Our target is the Regulator of ribonuclease activity B domain-containing protein from Cellulomonas sp. WB94, and its sequence is: MEVGAVCPRLRPVDLESLVDQQRQKTAETWSVLLDHGLREGSPLDVETFFFADDEAAAVSLVEALAAEGTTATTESFQAKAGLFRKKTVWAVQADSALPVASLAVLADLTEAMVRQAARAGAVYDGWGAQIPES
The binder we start from is a nanobody, and its sequence is: EVQLQASGGGLVQAGGSLRLSCAASGSTFIFIIMAWYRQSPGKERELVAKSIYGMTRYADSVKGRFTISNDAAKNTVDLQMNSLKPEDTAVYYCNAELGLKGGDGDGRLRVWGQGTQVTVSS

Folding the sequences together gives this model.
Amino acid sequence: MEVGAVCPRLRPVDLESLVDQQRQKTAETWSVLLDHGLREGSPLDVETFFFADDEAAAVSLVEALAAEGTTATTESFQAKAGLFRKKTVWAVQADSALPVASLAVLADLTEAMVRQAARAGAVYDGWGAQIPES
Amino acid sequence: EVQLQASGGGLVQAGGSLRLSCAASGSTFIFIIMAWYRQSPGKERELVAKSIYGMTRYADSVKGRFTISNDAAKNTVDLQMNSLKPEDTAVYYCNAELGLKGGDGDGRLRVWGQGTQVTVSS
């Protein structure tokens, strides 16, 4: 099953074009998140999201991330695959603890995660952070 | 400041139904990942239901009885709870990854809601 059919970001493009696109989106998001309480220079816990149609790809991604020191987990979900069919999709979440949040660090993280997803045959689906209480 | 407000809890007899709702404050964000958790006194918080892009995951104990859904018009995440049992008694919390309205879902804010009490009597 192609996860891209259910997620607008997940359509295949060439890898370098995807990397450039996702770095630009991280820059745009960074500006908005600063307006909503993200603080440059502070520690930040970042979650990166991925999908795989194949459990082996999800496990391979989790293992590759662990080898680089990044904790990741996988969960399965049920998705429609046709009129009378369901299909299991695996979501992977990687957790990165950034000592100092900056646009440069987040953009580099974005690129690294996009490339990791490509190597594992998984699809990169963005990142998130928890904004501290004001 | 972005907050989630869970509502719809209450007292219900076993076999009854309740519908919980979770609303995001502000108009800048939409739900990308939505989840309901619950916690009983003295126990750890557990996942009840989770949804992303229409794909769903449920705890085994609630499969077939609970349904998570997104109401895009109201910008809420709902949990329909049917065939309730005393074991479902808990404080229910919503949790979401919120994305920018009109965006592709890149860059998300993870936010927890305040709990709403569900009590199921025999």
């Amino acid at each position: 099953m192609e996860v891209g059919a259910v997620c607008p970001r997940l359509r295949p493009v060439d890898l370098e074009s995807l990397v450039d696109q996702q770095r630009q989106k991280t820059a745009e998001t960074w500006s908005v998140l600063l307006d909503h309480g993200l603080r440059e220079g502070s520690p930040l816990d970042v979650e990166t999201f991925f999908f795989a149609d194949d459990e082996a790809a999800a496990v391979s991604l989790v293992e590759a991330l662990a080898a680089e020191g990044t904790t990741a987990t996988t969960e399965s979900f049920q998705a429609k695959a046709g009129l009378f069919r369901k299909k299991t999709v695996w979501a992977v979440q990687a957790d990165s603890a950034l000592p100092v949040a900056s646009l440069a660090v987040l953009a580099d993280l974005t690129e690294a995660m996009v490339r990791q997803a490509a190597r594992a045959g998984a699809v990169y689906d963005g990142w998130g952070a928890q904004i501290p209480e004001s | 400041e972005v907050q989630l407000q869970a509502s719809g809890g209450g007292l219900v007899q076993a076999g009854g139904s309740l519908r919980l709702s979770c609303a995001a404050s502000g108009s800048t964000f939409i739900f990308i990942i939505m989840a309901w958790y619950r916690q009983s006194p003295g126990k750890e918080r557990e996942l009840v239901a989770k949804s992303i892009y229409g794909m769903t995951r449920y705890a085994d104990s609630v499969k077939g009885r609970f349904t998570i859904s997104n109401d895009a018009a109201k910008n809420t995440v709902d949990l329909q709870m049917n065939s309730l049992k005393p074991e479902d008694t808990a404080v229910y919390y919503c949790n979401a990854e919120l994305g920018l309205k009109g965006g592709d879902g890149d860059g998300r804010l993870r936010v927890w809601g305040q709990g709403t009490q569900v009590t199921v009597s025999s």
Everything I say about structure or binding comes from computed models of the two chains together, not from a measurement.

## Mutant 1: D104A

We begin with a single change, D104A. This mutant is predicted to bind worse, so the parent sequence stays as it is. Numbers here simply count along each chain. D104 sits in CDR3, the longest of the nanobody's three binding loops, and in the parent it forms a salt bridge with the target's K25. A104 only grazes K25 and its neighbor E28. The likely reason is charge: alanine has none to offer a lysine.

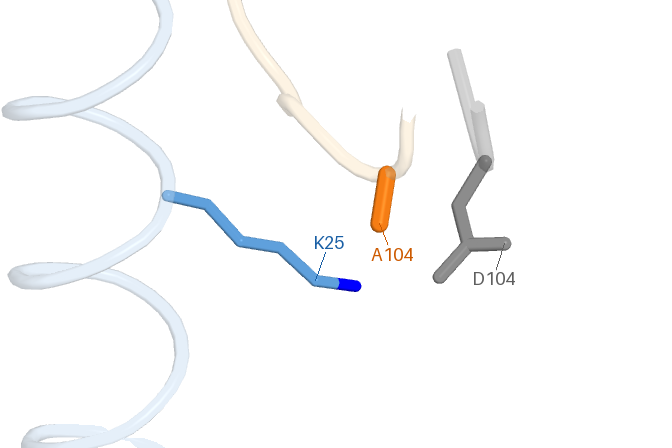
Close-up of D104A, with the old side chain in gray, the new one in orange and the target's K25 in blue; the old binder is laid onto the new pose. Here and below, any dashes link polar atoms that lie close in one sampled model; the text follows the consensus of the predictions, so the two can differ.

## Mutant 2: S51D + G107I

Two changes come together here, S51D in CDR2 and G107I in CDR3. Predicted binding is far weaker, and the parent sequence stands. In the parent, S51 has no lasting contact with the target, while G107 pairs backbone to backbone with the target's W127. In the mutant, the model can't settle on how the chains fit together, so there are no new contacts to read. One possible reason is size, since isoleucine puts a bulky side chain where glycine has none. The pair doesn't tell us how much S51D contributes.

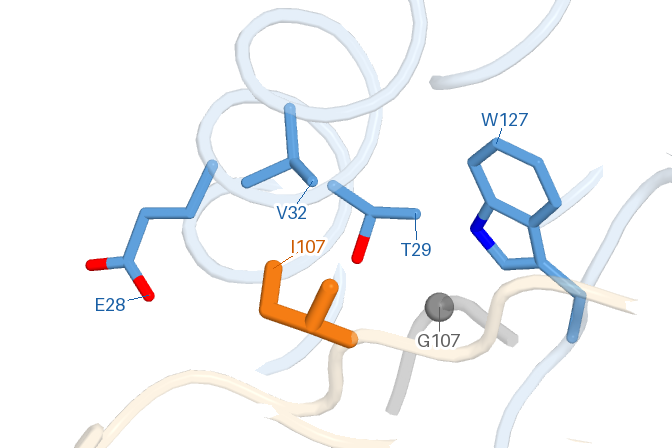
Close-up of G107I, with the target's E28, T29, V32 and W127.

## Mutant 3: L100I + R108T

Both changes are in CDR3: L100I and R108T. Together they are predicted to impair binding severely, and we keep the parent sequence. The parent's L100 rests against the target's V32. R108 does much more: it forms a salt bridge with the target's D125, lies against F49, and its backbone bonds with those of W127 and A129. Once again the mutant gives no pose we can trust. Threonine carries no positive charge to pair with D125, which may be part of the loss, but L100I can't be ruled out.

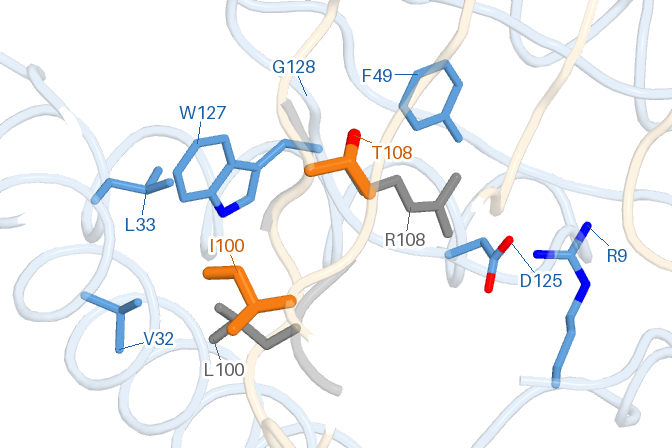
Close-up of L100I and R108T, with target residues including V32, F49, D125 and W127.

## Mutant 4: D106N

Next is one change in CDR3, D106N. Predicted binding is stronger, and D106N joins the parent sequence. The old D106 lies against the target's K25. N106 keeps that contact, adds hydrogen bonds to the target's Q22 and Y124, and touches W127. Nearby, D104 gives up its salt bridge with K25 and hydrogen-bonds to Q22 instead. An amide can both donate and accept hydrogen bonds, which probably suits this polar corner of the target better than a second acid does.

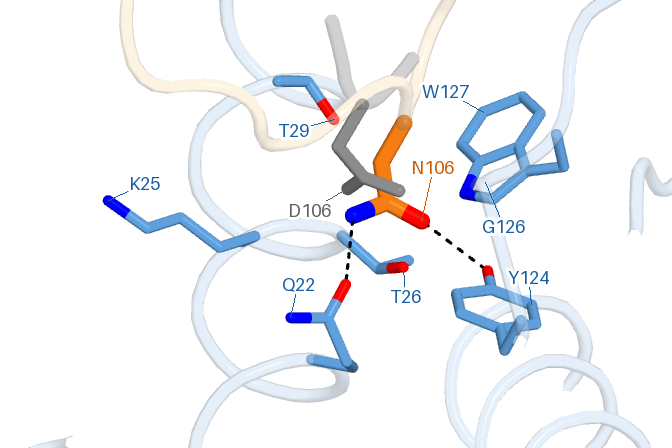
Close-up of D106N, with target residues including Q22, K25, Y124 and W127.

## Mutant 5: D104Y

We return to position 104 with D104Y. This mutant is predicted to bind far worse, so the parent sequence is unchanged. In the current parent, D104 hydrogen-bonds to the target's Q22 and lies against K25. Y104 finds no lasting contact at all, and the neighboring G105 loses its backbone pairing with the target's W127. As with alanine, the acid that suits K25 is gone, and tyrosine's ring doesn't make up for it.

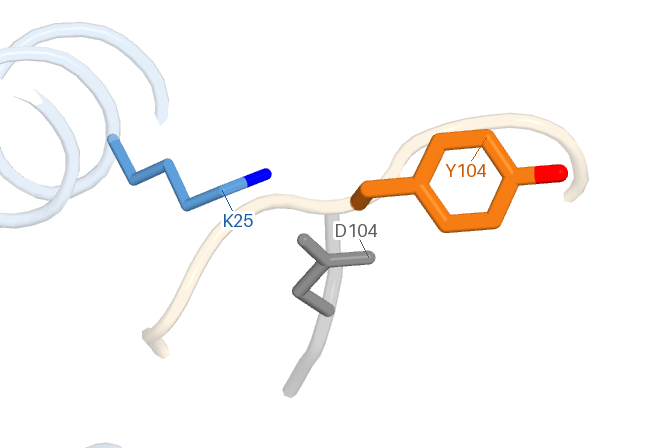
Close-up of D104Y, with the target's K25 and the old binder laid onto the new pose.

## Mutant 6: I52V + N106D

This mutant combines I52V in CDR2 with N106D in CDR3, which puts the original acid back. It is predicted to impair binding badly, and the parent sequence holds. V52 still touches the target's F51 and F77, just as I52 does. D106 keeps its contact with K25 but loses the hydrogen bonds to Q22 and Y124. D104 regains its salt bridge with K25, and that isn't enough to compensate. Losing the amide's hydrogen bonds plausibly hurts; whether the slightly smaller valine adds to the damage, the contacts don't say.

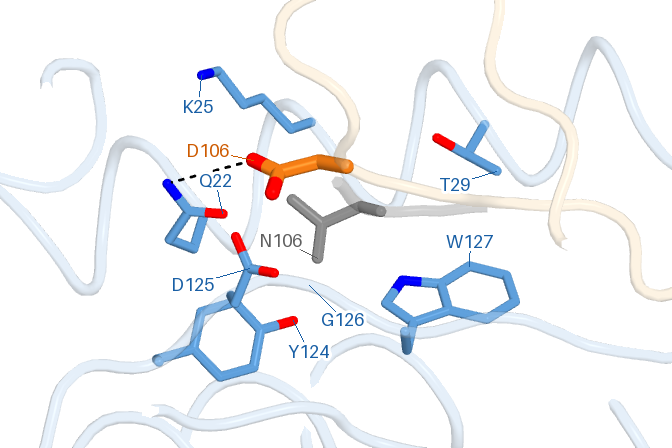
Close-up of N106D, with target residues including Q22, K25, Y124 and W127.

## Mutant 7: Y53H + G107W

Here we have Y53H in CDR2 and G107W in CDR3. Predicted binding is much weaker, and neither change is kept. H53 holds on to the hydrogen bond with the target's D125 and the contact with F51. W107 gains a greasy surface, touching the target's T29, V32 and L33, but the backbone pairing between position 107 and the target's W127 disappears. D104 also loses its hydrogen bond to Q22. A large side chain at 107 probably disturbs the loop, though the histidine may share the blame.

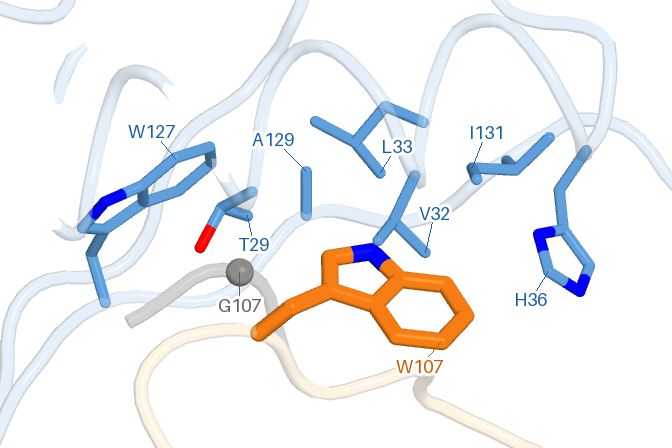
Close-up of G107W, with target residues including T29, V32, L33 and W127.

## Mutant 8: I33A + N106D

The acid returns to 106 once more, this time alongside I33A in CDR1. The mutant is predicted to bind worse, and the parent sequence remains. I33 lies against the target's F49; A33 has no lasting contact, perhaps because its side chain is too short to reach. D106 hydrogen-bonds to the backbone of the target's W127, but the bonds to Q22 and Y124 are gone. Both positions lose something, so the result can't be pinned on either.

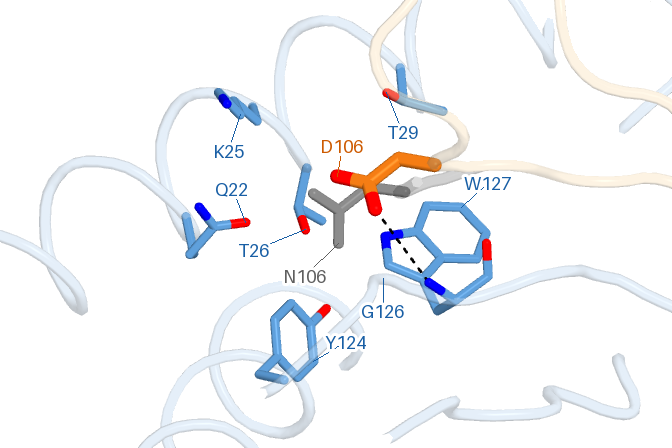
Close-up of N106D, with target residues including Q22, K25, Y124 and W127.

## Mutant 9: M55R + E97D

Now M55R in CDR2 is paired with E97D in CDR3. Predicted binding is essentially unchanged, and the parent sequence is retained. R55 still covers the target's F51, F77, A79 and V89, as M55 does, and it reaches V3 too. Arginine's long, flexible chain may explain why that patch tolerates it. D97 loses the parent's contact with F49 and, like E97, leaves a negative charge close to the target's E47.

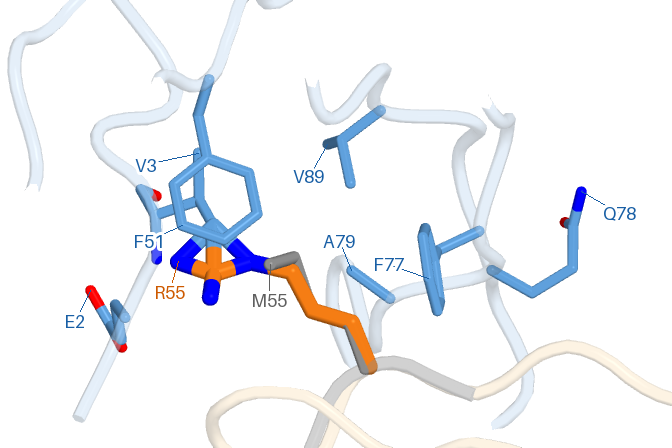
Close-up of M55R, with target residues including V3, F51, F77, A79 and V89.

## Mutant 10: G105N

A single CDR3 change follows, G105N. It makes next to no difference to predicted binding, so the parent sequence doesn't move. N105 keeps the backbone pairing with the target's W127 and adds a hydrogen bond to D125. Meanwhile, D104 loses its hydrogen bond to Q22, and the backbone of G102 lets go of K25. The new polar contact and the lost ones may roughly cancel.

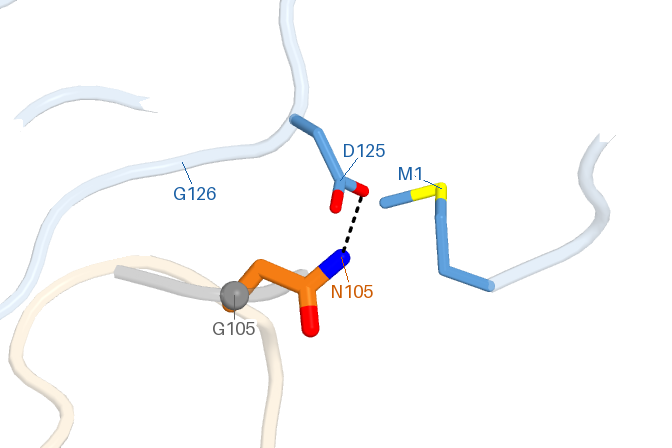
Close-up of G105N, with the target's M1, D125 and G126.

## Mutant 11: E97L + G105Y

Two CDR3 changes arrive together: E97L and G105Y. This mutant is predicted to improve binding, and both changes enter the parent sequence. L97 keeps E97's contact with the target's F49 but no longer sets a negative charge near E47. Y105 trades the backbone pairing with W127 for contacts with E28, T29 and V32. Added hydrophobic surface and less charge repulsion would both fit the gain, but nothing here separates the two changes.

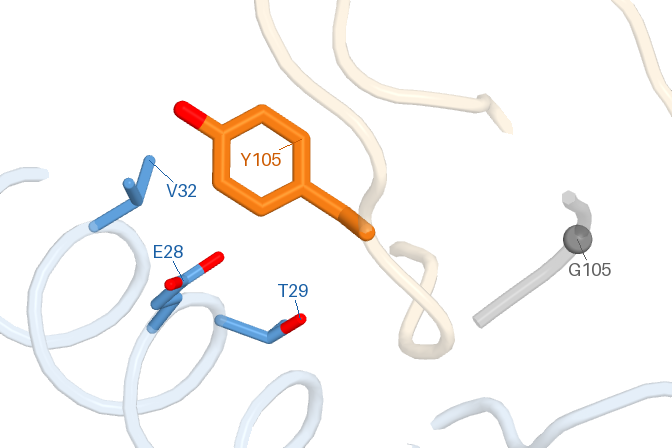
Close-up of G105Y, with the target's E28, T29 and V32 and the old binder laid onto the new pose.

## Mutant 12: F29M + R110Y

We pair F29M in CDR1 with R110Y in CDR3. Predicted binding is far weaker, and the parent sequence stays put. F29 lies against the target's H36, while M29 hardly meets it. R110 forms a salt bridge with the target's E47; Y110 replaces that with a hydrogen bond, picks up contact with F49, and keeps its backbone pairing with A129. Losing the positive charge opposite E47 is a plausible cause, with the weaker contact at 29 as a possible partner.

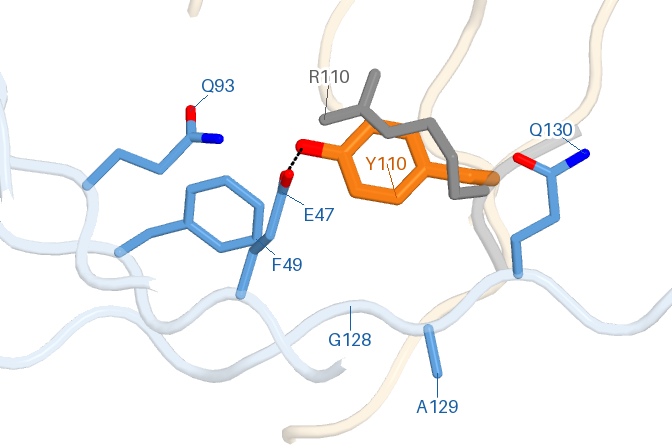
Close-up of R110Y, with target residues including E47, F49, A129 and Q130.

## Mutant 13: L97I + L100R

Two CDR3 leucines change at once, L97I and L100R. The mutant is predicted to bind far worse, and the parent sequence is kept. L97 lies against the target's F49 and L100 against V32. With both replaced, the modelled complex has no dependable arrangement. L100R probably matters, since it sets a charge against a greasy valine, but L97I comes with it and can't be cleared.

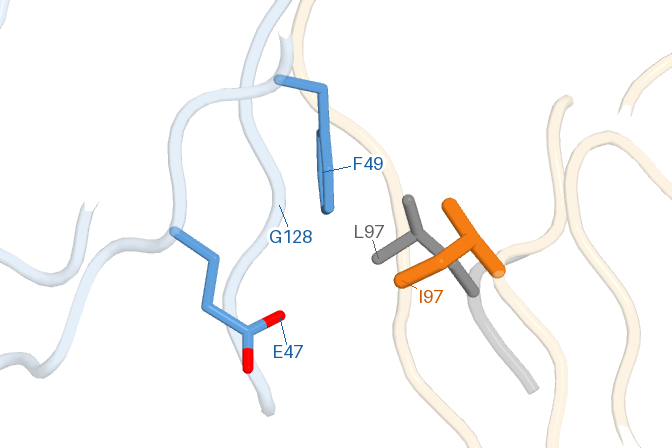
Close-up of L97I, with the target's E47, F49 and G128.

## Mutant 14: M55Y

Back in CDR2, we make one change, M55Y. Predicted binding is weaker, and M55 remains in the parent sequence. M55 touches the target's F51, F77 and A79; Y55 keeps only F77. Elsewhere, the framework residue R45 gains a salt bridge with the target's E133, yet the mutant still falls behind. Tyrosine's rigid ring may simply follow this patch less well than a flexible methionine.

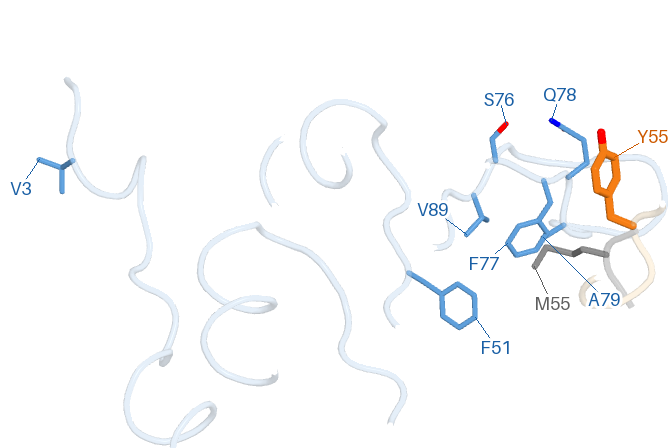
Close-up of M55Y, with target residues including F51, F77 and A79.

## Mutant 15: I33D

The next change is I33D in CDR1. It is predicted to improve binding, and D33 becomes part of the parent sequence. That is a puzzle, because I33 touches the target's F49 and D33 has no lasting contact. The gains lie elsewhere: V2 pairs backbone to backbone with the target's H36, T28 rests against H36, and R45 bridges to E133. These contacts don't show why an aspartate at 33 would bring them about.

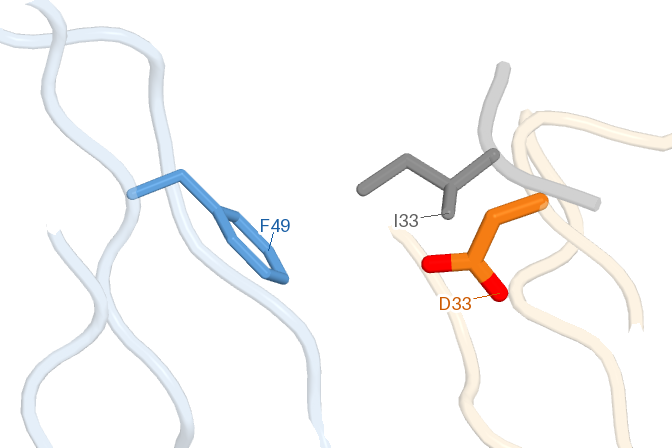
Close-up of I33D, with the target's F49.

## Mutant 16: F29D

Our last change is also in CDR1, F29D. This mutant is predicted to bind worse, and the parent sequence keeps its phenylalanine. F29 lies against the target's L33 and H36; D29 has no lasting contact with either. The neighboring contacts of V2 and T28 with H36 disappear too. A short, charged side chain is a poor substitute for an aromatic ring on this surface, which likely explains the loss.

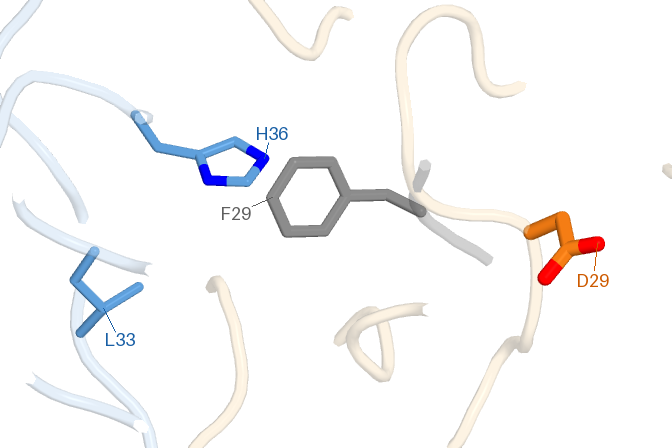
Close-up of F29D, with the target's L33 and H36.

## Where we end up

The best design overall is the parent sequence after I33D, carrying I33D, E97L, G105Y and D106N. Its predicted binding is far stronger than that of the starting nanobody, though whether it really binds is unknown. Its sequence is: EVQLQASGGGLVQAGGSLRLSCAASGSTFIFIDMAWYRQSPGKERELVAKSIYGMTRYADSVKGRFTISNDAAKNTVDLQMNSLKPEDTAVYYCNALLGLKGGDYNGRLRVWGQGTQVTVSS

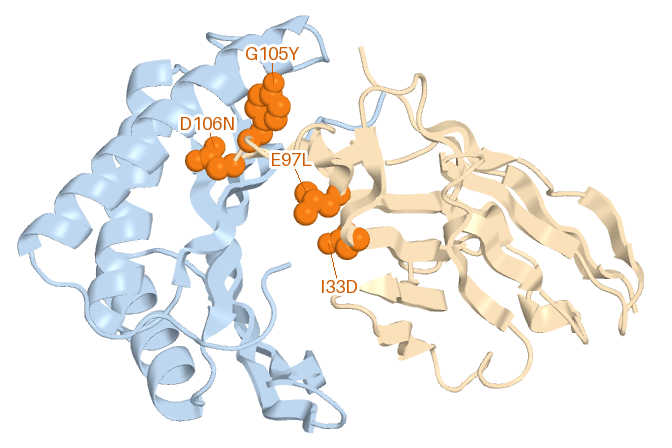
The whole final complex, with the target in pale blue, the binder in pale orange and the side chains that differ from the start as orange spheres.

## What this target wants from a binder

The predictions favor a CDR3 that matches the target's charges and fills its greasy spots. Opposite K25, they favor an acid at 104: alanine and tyrosine each lose on their own. Next door, they favor asparagine at 106, which in the final model bonds with Q22, T26, T29 and W127.

Arginines at 108 and 110 face the target's D125 and E47. Replacing either costs a salt bridge and goes with a large predicted loss, though always alongside a second change. Glycine looks safest at 107, where both bulky replacements fail, again in company.

For the greasy spots, the predictions favor leucine at 97 against F49 and at 100 against V32 and L33, with tyrosine at 105 beside T29 and V32. The evidence for 97 and 105 comes from a joint change, so their shares are unknown. In CDR1, an aromatic at 29 suits L33 and H36. In CDR2, a flexible methionine at 55 suits the patch around F77; arginine seems tolerated there, while tyrosine is not.

Aspartate at 33 helps in the models for reasons the contacts leave open. K50 and R57 both form salt bridges with the target's E75, but no mutant tests them.

What to avoid, then, is removing a charge that has a partner, putting a charge against V32 or L33, or crowding the glycine at 107.